# Designing a minibinder for a thiol-disulfide oxidoreductase

The target is a thiol-disulfide oxidoreductase from Alphaproteobacteria.

Target sequence: MSQPPGNTPLIWLYDGVCVLCSGGVRYALQHERDQAMRFVAIQSREGRELALAHGIDPDAPESFLFIENSVALPKSDGVLALIRHLGGPARLLLAGQFLPRALRDWLYDRIARNRYRLFGQKSSCEMPDPAQRHRFSLPEAS

Starting binder: MLREILRMLEAIERFGIRMARDDIRRIEEGDYDAIEELRDYLELRPIILRAKRITEEMIAIEEANQ

Folding the sequences together gives this model.
């Protein structure tokens, strides 16, 4: 089904085995303003291709990429852009736009490098509600 | 908005201290890769503290004017 004219899909490339990222996706499904966002696990074939196209090593991912209007936003800029599309209490994190980029990106890098130790790791990607599955690109079940 | 920024900076300071303690523990256990991570934090810490101080001053000015 084609997109309406003038709309570009929003793509959230995420680490499907990271508990933090899975929780973030679940939050987005509850607080998104429309259903324009696609969720692509980096462990999927599409996710691997997107990571490589944007200079990310899919075998050692930095956990997150947000693509808006065909432009991949790096690190903390991507997080802020993502949150602008959401409602709810996560919008308090937009206060971070007033922090220097060096600080925001240091924080992003420390969380990303330690995400499994800080938040946990799953053995496989979480399966979405069947009604939402069409919005997800997930690795094939083995 | 200024108070949300201050709360965020306070959380970042606490996180940074927690990570620095973890880095020191790793170094004591022989994981010397943590030296670079600790150094990066120590270089950034003055920026965190200055940002907190500036934000606190801005809040005080705003409240004095209201």
């Amino acid at each position: 089904m084609s997109q309406p004219p003038g709309n570009t899909p929003l793509i959230w490339l995420y680490d499907g085995v990271c508990v933090l990222c899975s929780g973030g996706v679940r939050y987005a499904l509850q607080h998104e303003r429309d259903q324009a966002m696609r969720f692509v696990a980096i462990q999927s074939r599409e996710g691997r291709e997107l990571a490589l196209a944007h200079g990310i090593d899919p075998d050692a991912p930095e956990s997150f990429l947000f693509i808006e209007n065909s432009v991949a936003l790096p690190k903390s800029d991507g997080v802020l852009a993502l949150i602008r599309h959401l409602g709810g209490p996560a919008r308090l994190l937009l206060a971070g736009q007033f922090l220097p980029r060096a600080l925001r990106d240091w924080l992003y890098d420390r969380i990303a490098r330690n995400r499994y130790r800080l938040f946990g790791q799953k053995s496989s990607c979480e399966m979405p509600d069947p009604a939402q599955r069409h919005r997800f690109s997930l690795p094939e079940a083995s | 908005m200024l108070r949300e920024i201050l709360r965020m900076l306070e959380a970042i300071e606490r996180f940074g201290i927690r990570m620095a303690r973890d880095d020191i523990r790793r170094i004591e256990e022989g994981d010397y890769d943590a030296i670079e991570e600790l150094r990066d934090y120590l270089e950034l810490r003055p920026i965190i503290l200055r940002a907190k101080r500036i934000t606190e001053e801005m809040i005080a000015i705003e409240e004095a004017n209201q």

Every structure and binding effect here is a computed best guess, and none has been measured.

## Around the target's R110

Does D23→M improve the binder's affinity? Prediction: no, affinity drops. D23, on the binder's first helix, forms a salt bridge with target R110. Methionine has no charge to offer that arginine, which may be why the mutant cannot be placed reliably on the target. The starting design remains the baseline.

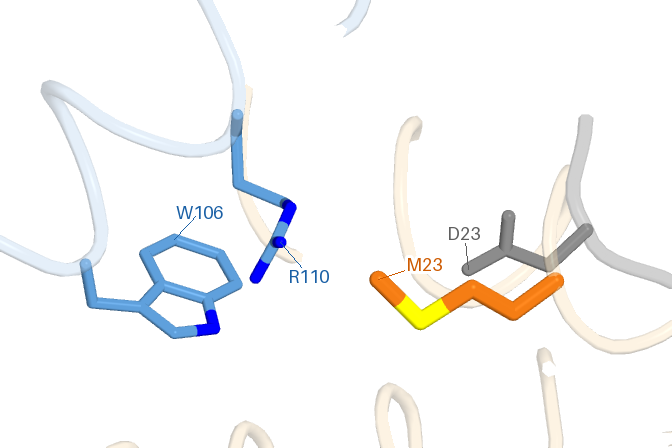
D23→M beside target W106 and R110, with the old side chain gray, the new one orange and target residues blue. These views use one predicted model apiece and draw its polar contacts as dashes; a bond that most other predictions lack is treated as absent in the text.

Is D23→Q likely to strengthen binding? Prediction: no, it probably weakens it greatly. Glutamine is polar but neutral, and again no convincing complex emerges. Both replacements suggest that target R110 needs a negative partner here, so D23 stays.

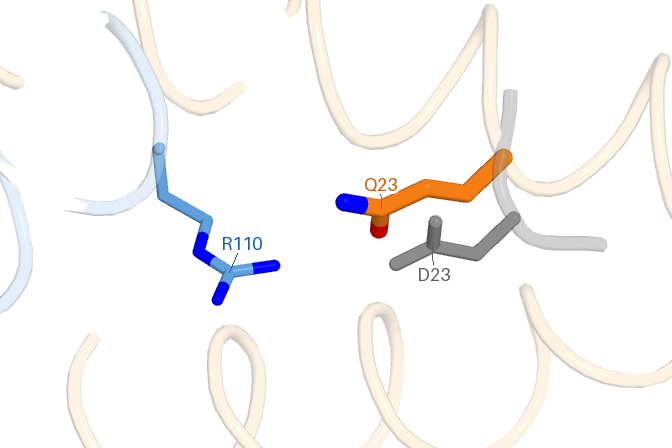
D23→Q beside target R110.

Are I5→T, F15→M and D22→P together expected to enhance or reduce affinity? Prediction: reduce it sharply. In the baseline, I5 touches target F98, F15 nestles among target L107, R110, I111 and L118, and D22 pairs with target R117. The mutant has no dependable placement and is dropped. Lost hydrophobic surface, a lost charge and a helix-disrupting proline could each contribute.

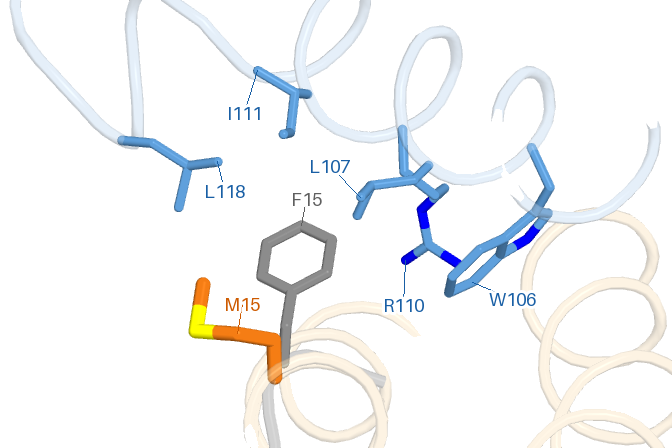
F15→M laid onto the baseline pose, among target W106, L107, R110, I111 and L118.

## The helices facing the target's W106

Does L44→A improve affinity? Prediction: yes, affinity improves. This position on the binder's second helix touches target W106 with either side chain. With alanine, binder I48 also reaches W106, and binder D40 gains a salt bridge to target R113. Removing the branched leucine may let the helix settle more comfortably. This mutant becomes the baseline.

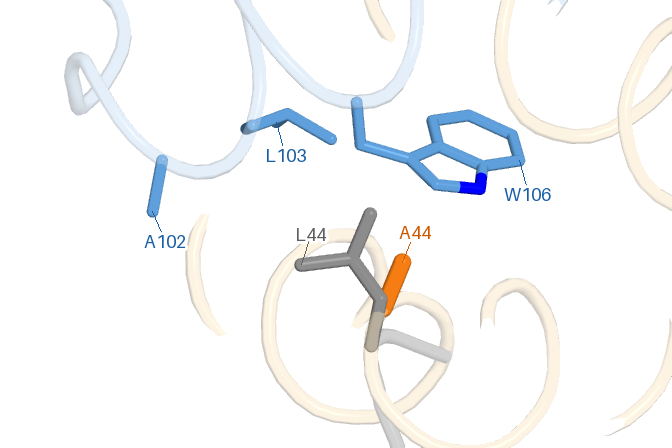
L44→A beside target A102, L103 and W106.

Are I12→A, G16→A and D23→A likely to strengthen binding? Prediction: no, they probably weaken it severely. Before mutation, I12 rests against target L107, G16 grazes target W106 and D23 pairs with target R110. Afterward, the binding arrangement is uncertain. Losing D23 is a plausible cause given its other replacements, though the accompanying alanines may also matter. None is kept.

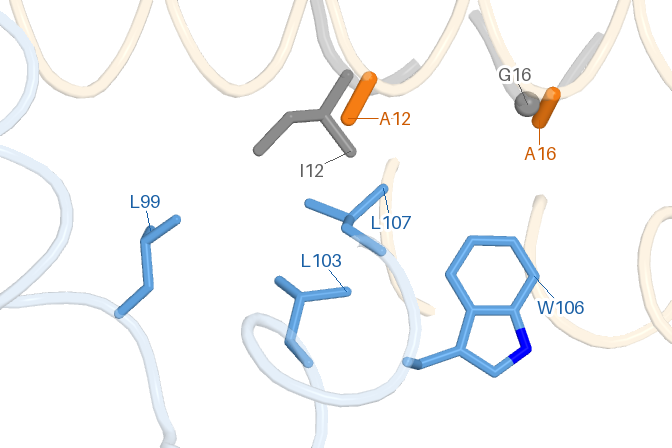
I12→A and G16→A near target L99, L103, W106 and L107.

Should A44→Q, I48→L and E56→R enhance or reduce affinity? Prediction: enhance it. Q44 reaches target L103 as well as W106, while L48 keeps L103 but gives up W106. Binder I47 gains contact with target P100, and position 56 has no lasting contact before or after. Position 44 apparently has room for a longer side chain, although no mutation can be credited alone. All three enter the baseline.

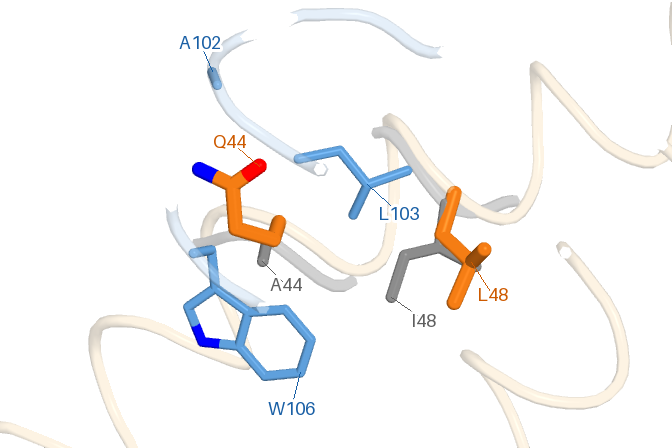
A44→Q and I48→L beside target A102, L103 and W106.

Do I12→A, M19→H and Q44→L improve affinity? Prediction: no, affinity falls steeply. Baseline M19 lies against target R110 and L118, with a backbone hydrogen bond to R110. The mutant swaps that flexible chain for a polar ring, shortens the side chain facing target L107, and restores the leucine disfavored earlier beside target W106. Any of these could explain why no credible complex results. The baseline stands.

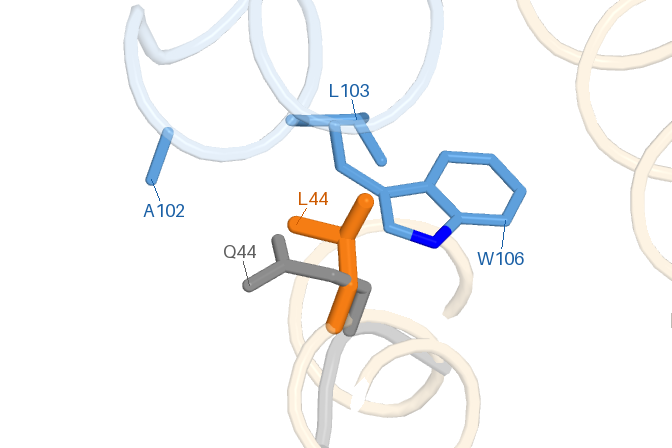
Q44→L laid onto the baseline pose, near target A102, L103 and W106.

Are E4→L and Q44→S likely to strengthen binding? Prediction: yes, likely. E4 touches target L92, whereas L4 also reaches target A95, and leucine plausibly suits this nonpolar patch better than a charged group. S44 keeps target W106 but lets go of L103, and binder M8 loses target L93 and L99. The pair is favored despite those losses, and both mutations join the baseline, their separate effects unknown.

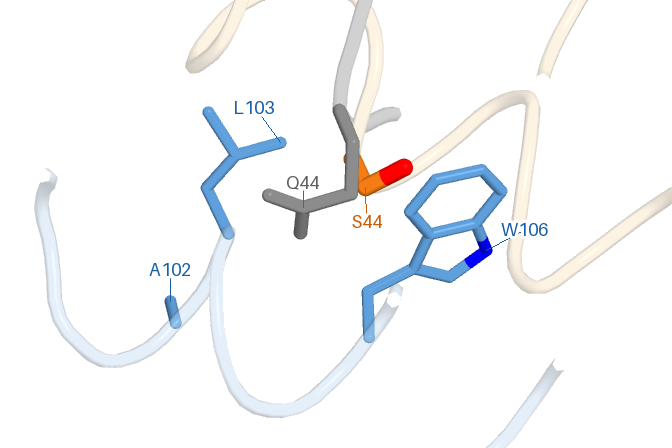
Q44→S beside target A102, L103 and W106.

## From the target's F98 to L118

Are L9→P, F15→M and M19→R expected to raise or lower affinity? Prediction: lower it greatly. L9 normally meets target L99, while F15 and M19 cover the surface around target R110 and L118. Proline may distort the first helix, methionine lacks the aromatic ring, and arginine may repel R110. The mutant finds no reliable position and is set aside.

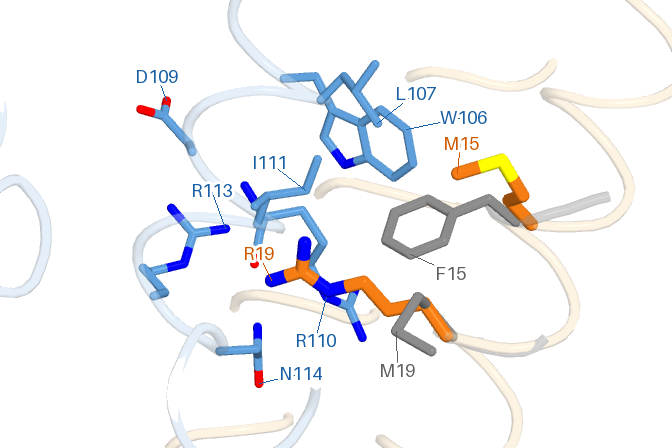
F15→M and M19→R laid onto the baseline pose, near target W106, L107, R110 and I111.

Does affinity improve with G16→R, E37→R and L48→A? Prediction: no, it drops sharply. Baseline E37 forms a salt bridge with target R110 and a hydrogen bond with target N114, so reversing its charge probably brings repulsion. R16 may also crowd target W106, and A48 offers target L103 less surface. The complex becomes uncertain, and the baseline is unchanged.

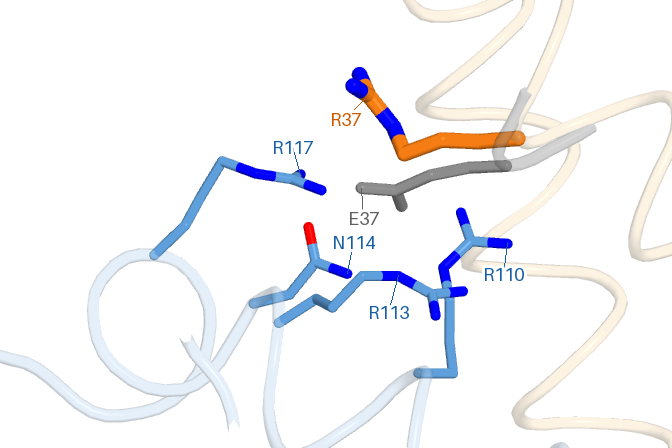
E37→R laid onto the baseline pose, facing target R110, R113, N114 and R117.

Is I5→Q likely to strengthen binding? Prediction: no, it is probably neutral. Glutamine leans on target F98 as isoleucine does, perhaps through the nonpolar part of its side chain. Binder F15 loses contact with target I111 at no evident cost. The baseline keeps I5.

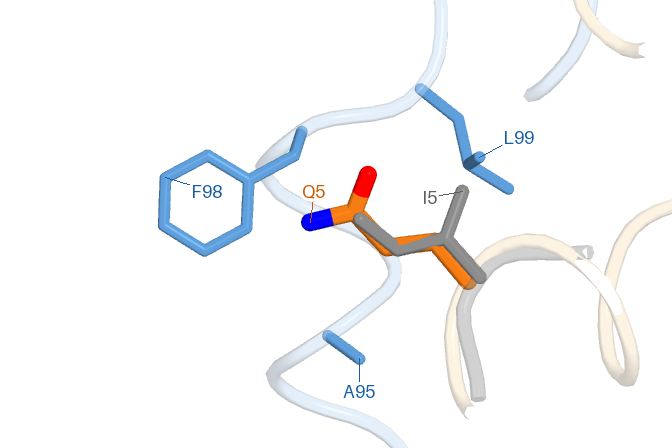
I5→Q beside target A95, F98 and L99.

Should M8→P and Y41→Q enhance or reduce affinity? Prediction: reduce it severely. M8 lies over target A95 and G96, and Y41 meets target W106. A proline inside the first helix and the loss of an aromatic ring from the second could both explain why the mutant lacks a clear binding arrangement. Neither is retained.

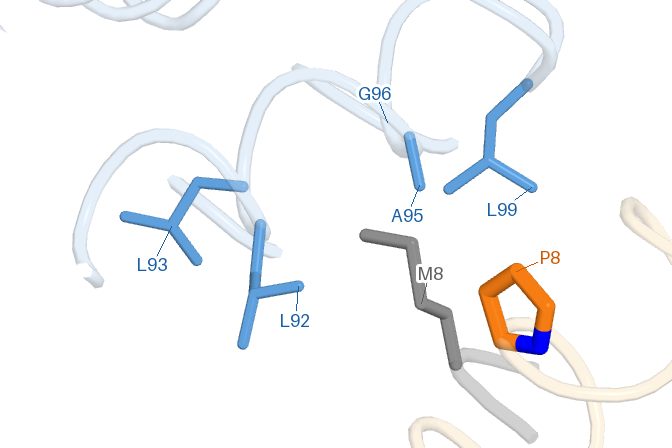
M8→P near target L92, L93, A95, G96 and L99.

Do L4→R and I5→R improve affinity? Prediction: no, affinity drops. R4 still touches target L92 and A95, while R5 keeps target F98 and adds L99. Contact survives, so the cost may come from placing neighboring positive charges against a nonpolar surface. L4 and I5 stay.

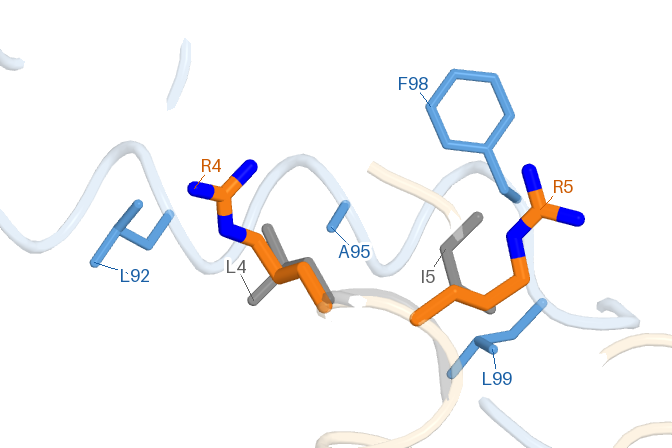
L4→R and I5→R beside target L92, A95, F98 and L99.

Are F15→R, Y41→F and S44→G likely to strengthen binding? Prediction: no, they probably weaken it greatly. F15 sits among target W106, L107, R110, I111 and L118, a hydrophobic and positive setting that should suit arginine poorly. The other mutations remove hydroxyl groups near W106, and glycine may loosen the helix. With no trustworthy complex to inspect, the causes remain entangled, and the baseline holds.

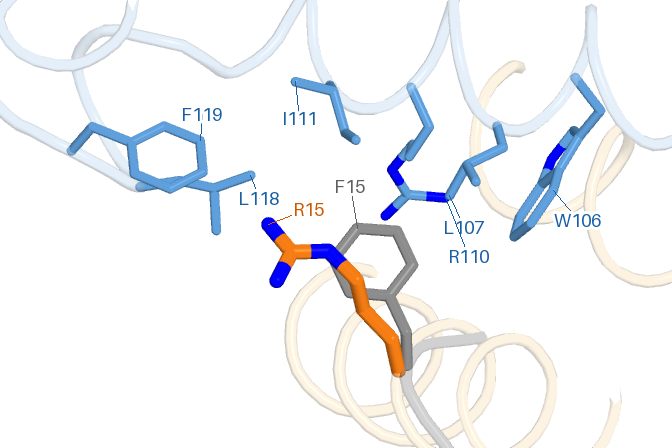
F15→R laid onto the baseline pose, among target W106, L107, R110, I111, L118 and F119.

## The target's arginines and nearby L107

Is D22→L expected to enhance or reduce affinity? Prediction: reduce it. Leucine still touches target R117 but cannot form the salt bridge. Binder A51 loses target P100, and binder R25 no longer sits near R117. Easing that like-charge encounter apparently does not repay the losses, so D22 stays.

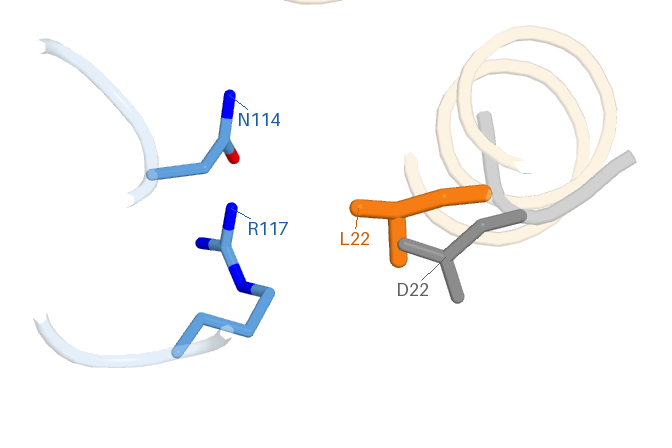
D22→L beside target N114 and R117.

Do I12→A, S44→A and A60→E improve affinity? Prediction: no, affinity falls. A12 still touches target L107, A44 still touches target W106, and position 60 makes no consistent contact either way. Binder A51 loses target P100, but otherwise the contacts explain little. Alanine may simply cover L107 less fully than isoleucine. The mutant is not carried forward.

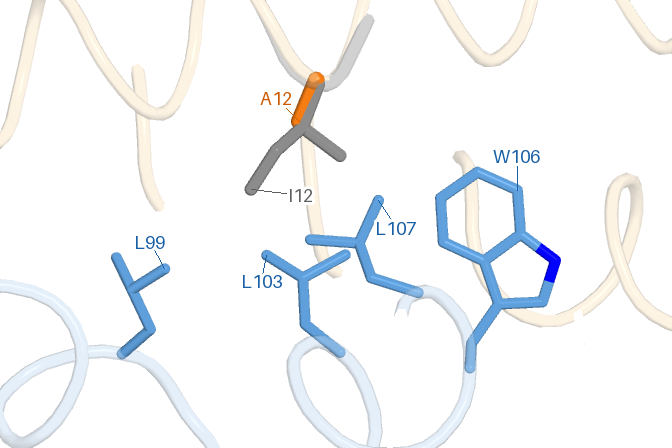
I12→A near target L99, L103, W106 and L107.

Are I5→V, E37→T and D40→Q likely to strengthen binding? Prediction: no, they probably weaken it drastically. Valine trims the side chain facing target F98, while the other mutations remove the acids paired with target R110 and R113. The binder can no longer be placed with confidence. Since position 5 tolerates glutamine, the lost charges seem the likelier cause. None is adopted.

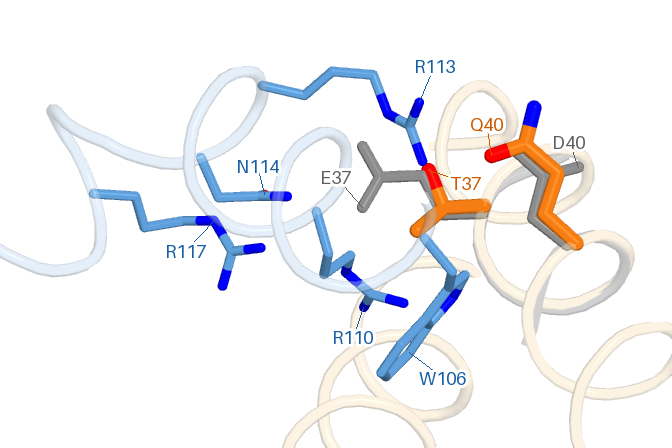
E37→T and D40→Q laid onto the baseline pose, near target W106, R110, R113, N114 and R117.

## The whole interface

The best design carries E4→L, L44→S, I48→L and E56→R. It has a confidently modelled interface and is predicted to bind far better than the start.

Its sequence: MLRLILRMLEAIERFGIRMARDDIRRIEEGDYDAIEELRDYLESRPILLRAKRITREMIAIEEANQ

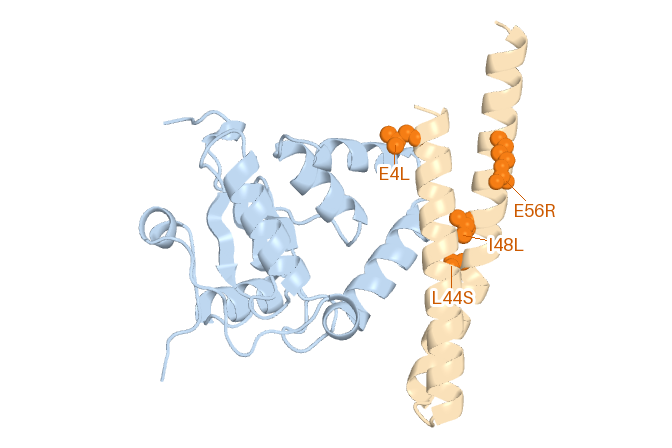
The final complex, with the target pale blue, the binder pale orange and side chains that differ from the start as orange spheres.

The predictions favor a hydrophobic stripe along the binder's first helix. L4, I5, M8 and L9 cover the target from L92 to L99, I12 meets target L107, and aromatic F15 and flexible M19 lie around target R110 and L118. Position 5 also accepts glutamine, while evidence for the rest comes from combined mutations.

They also favor acids opposite the target's arginines: binder D23 and E37 for R110, D40 for R113, and D22 for R117. Single mutations support D22 and D23 most directly.

On the second helix, the favored design sets aromatic Y41 against target W106, with nonpolar I47, L48 and A51 around target P100 and L103. Alanine, glutamine and serine each appear at position 44 in improved mutants.

The predictions argue against leucine at binder position 44, neutralizing or reversing the interface acids, placing arginines on the hydrophobic stripe, and putting proline in the first helix.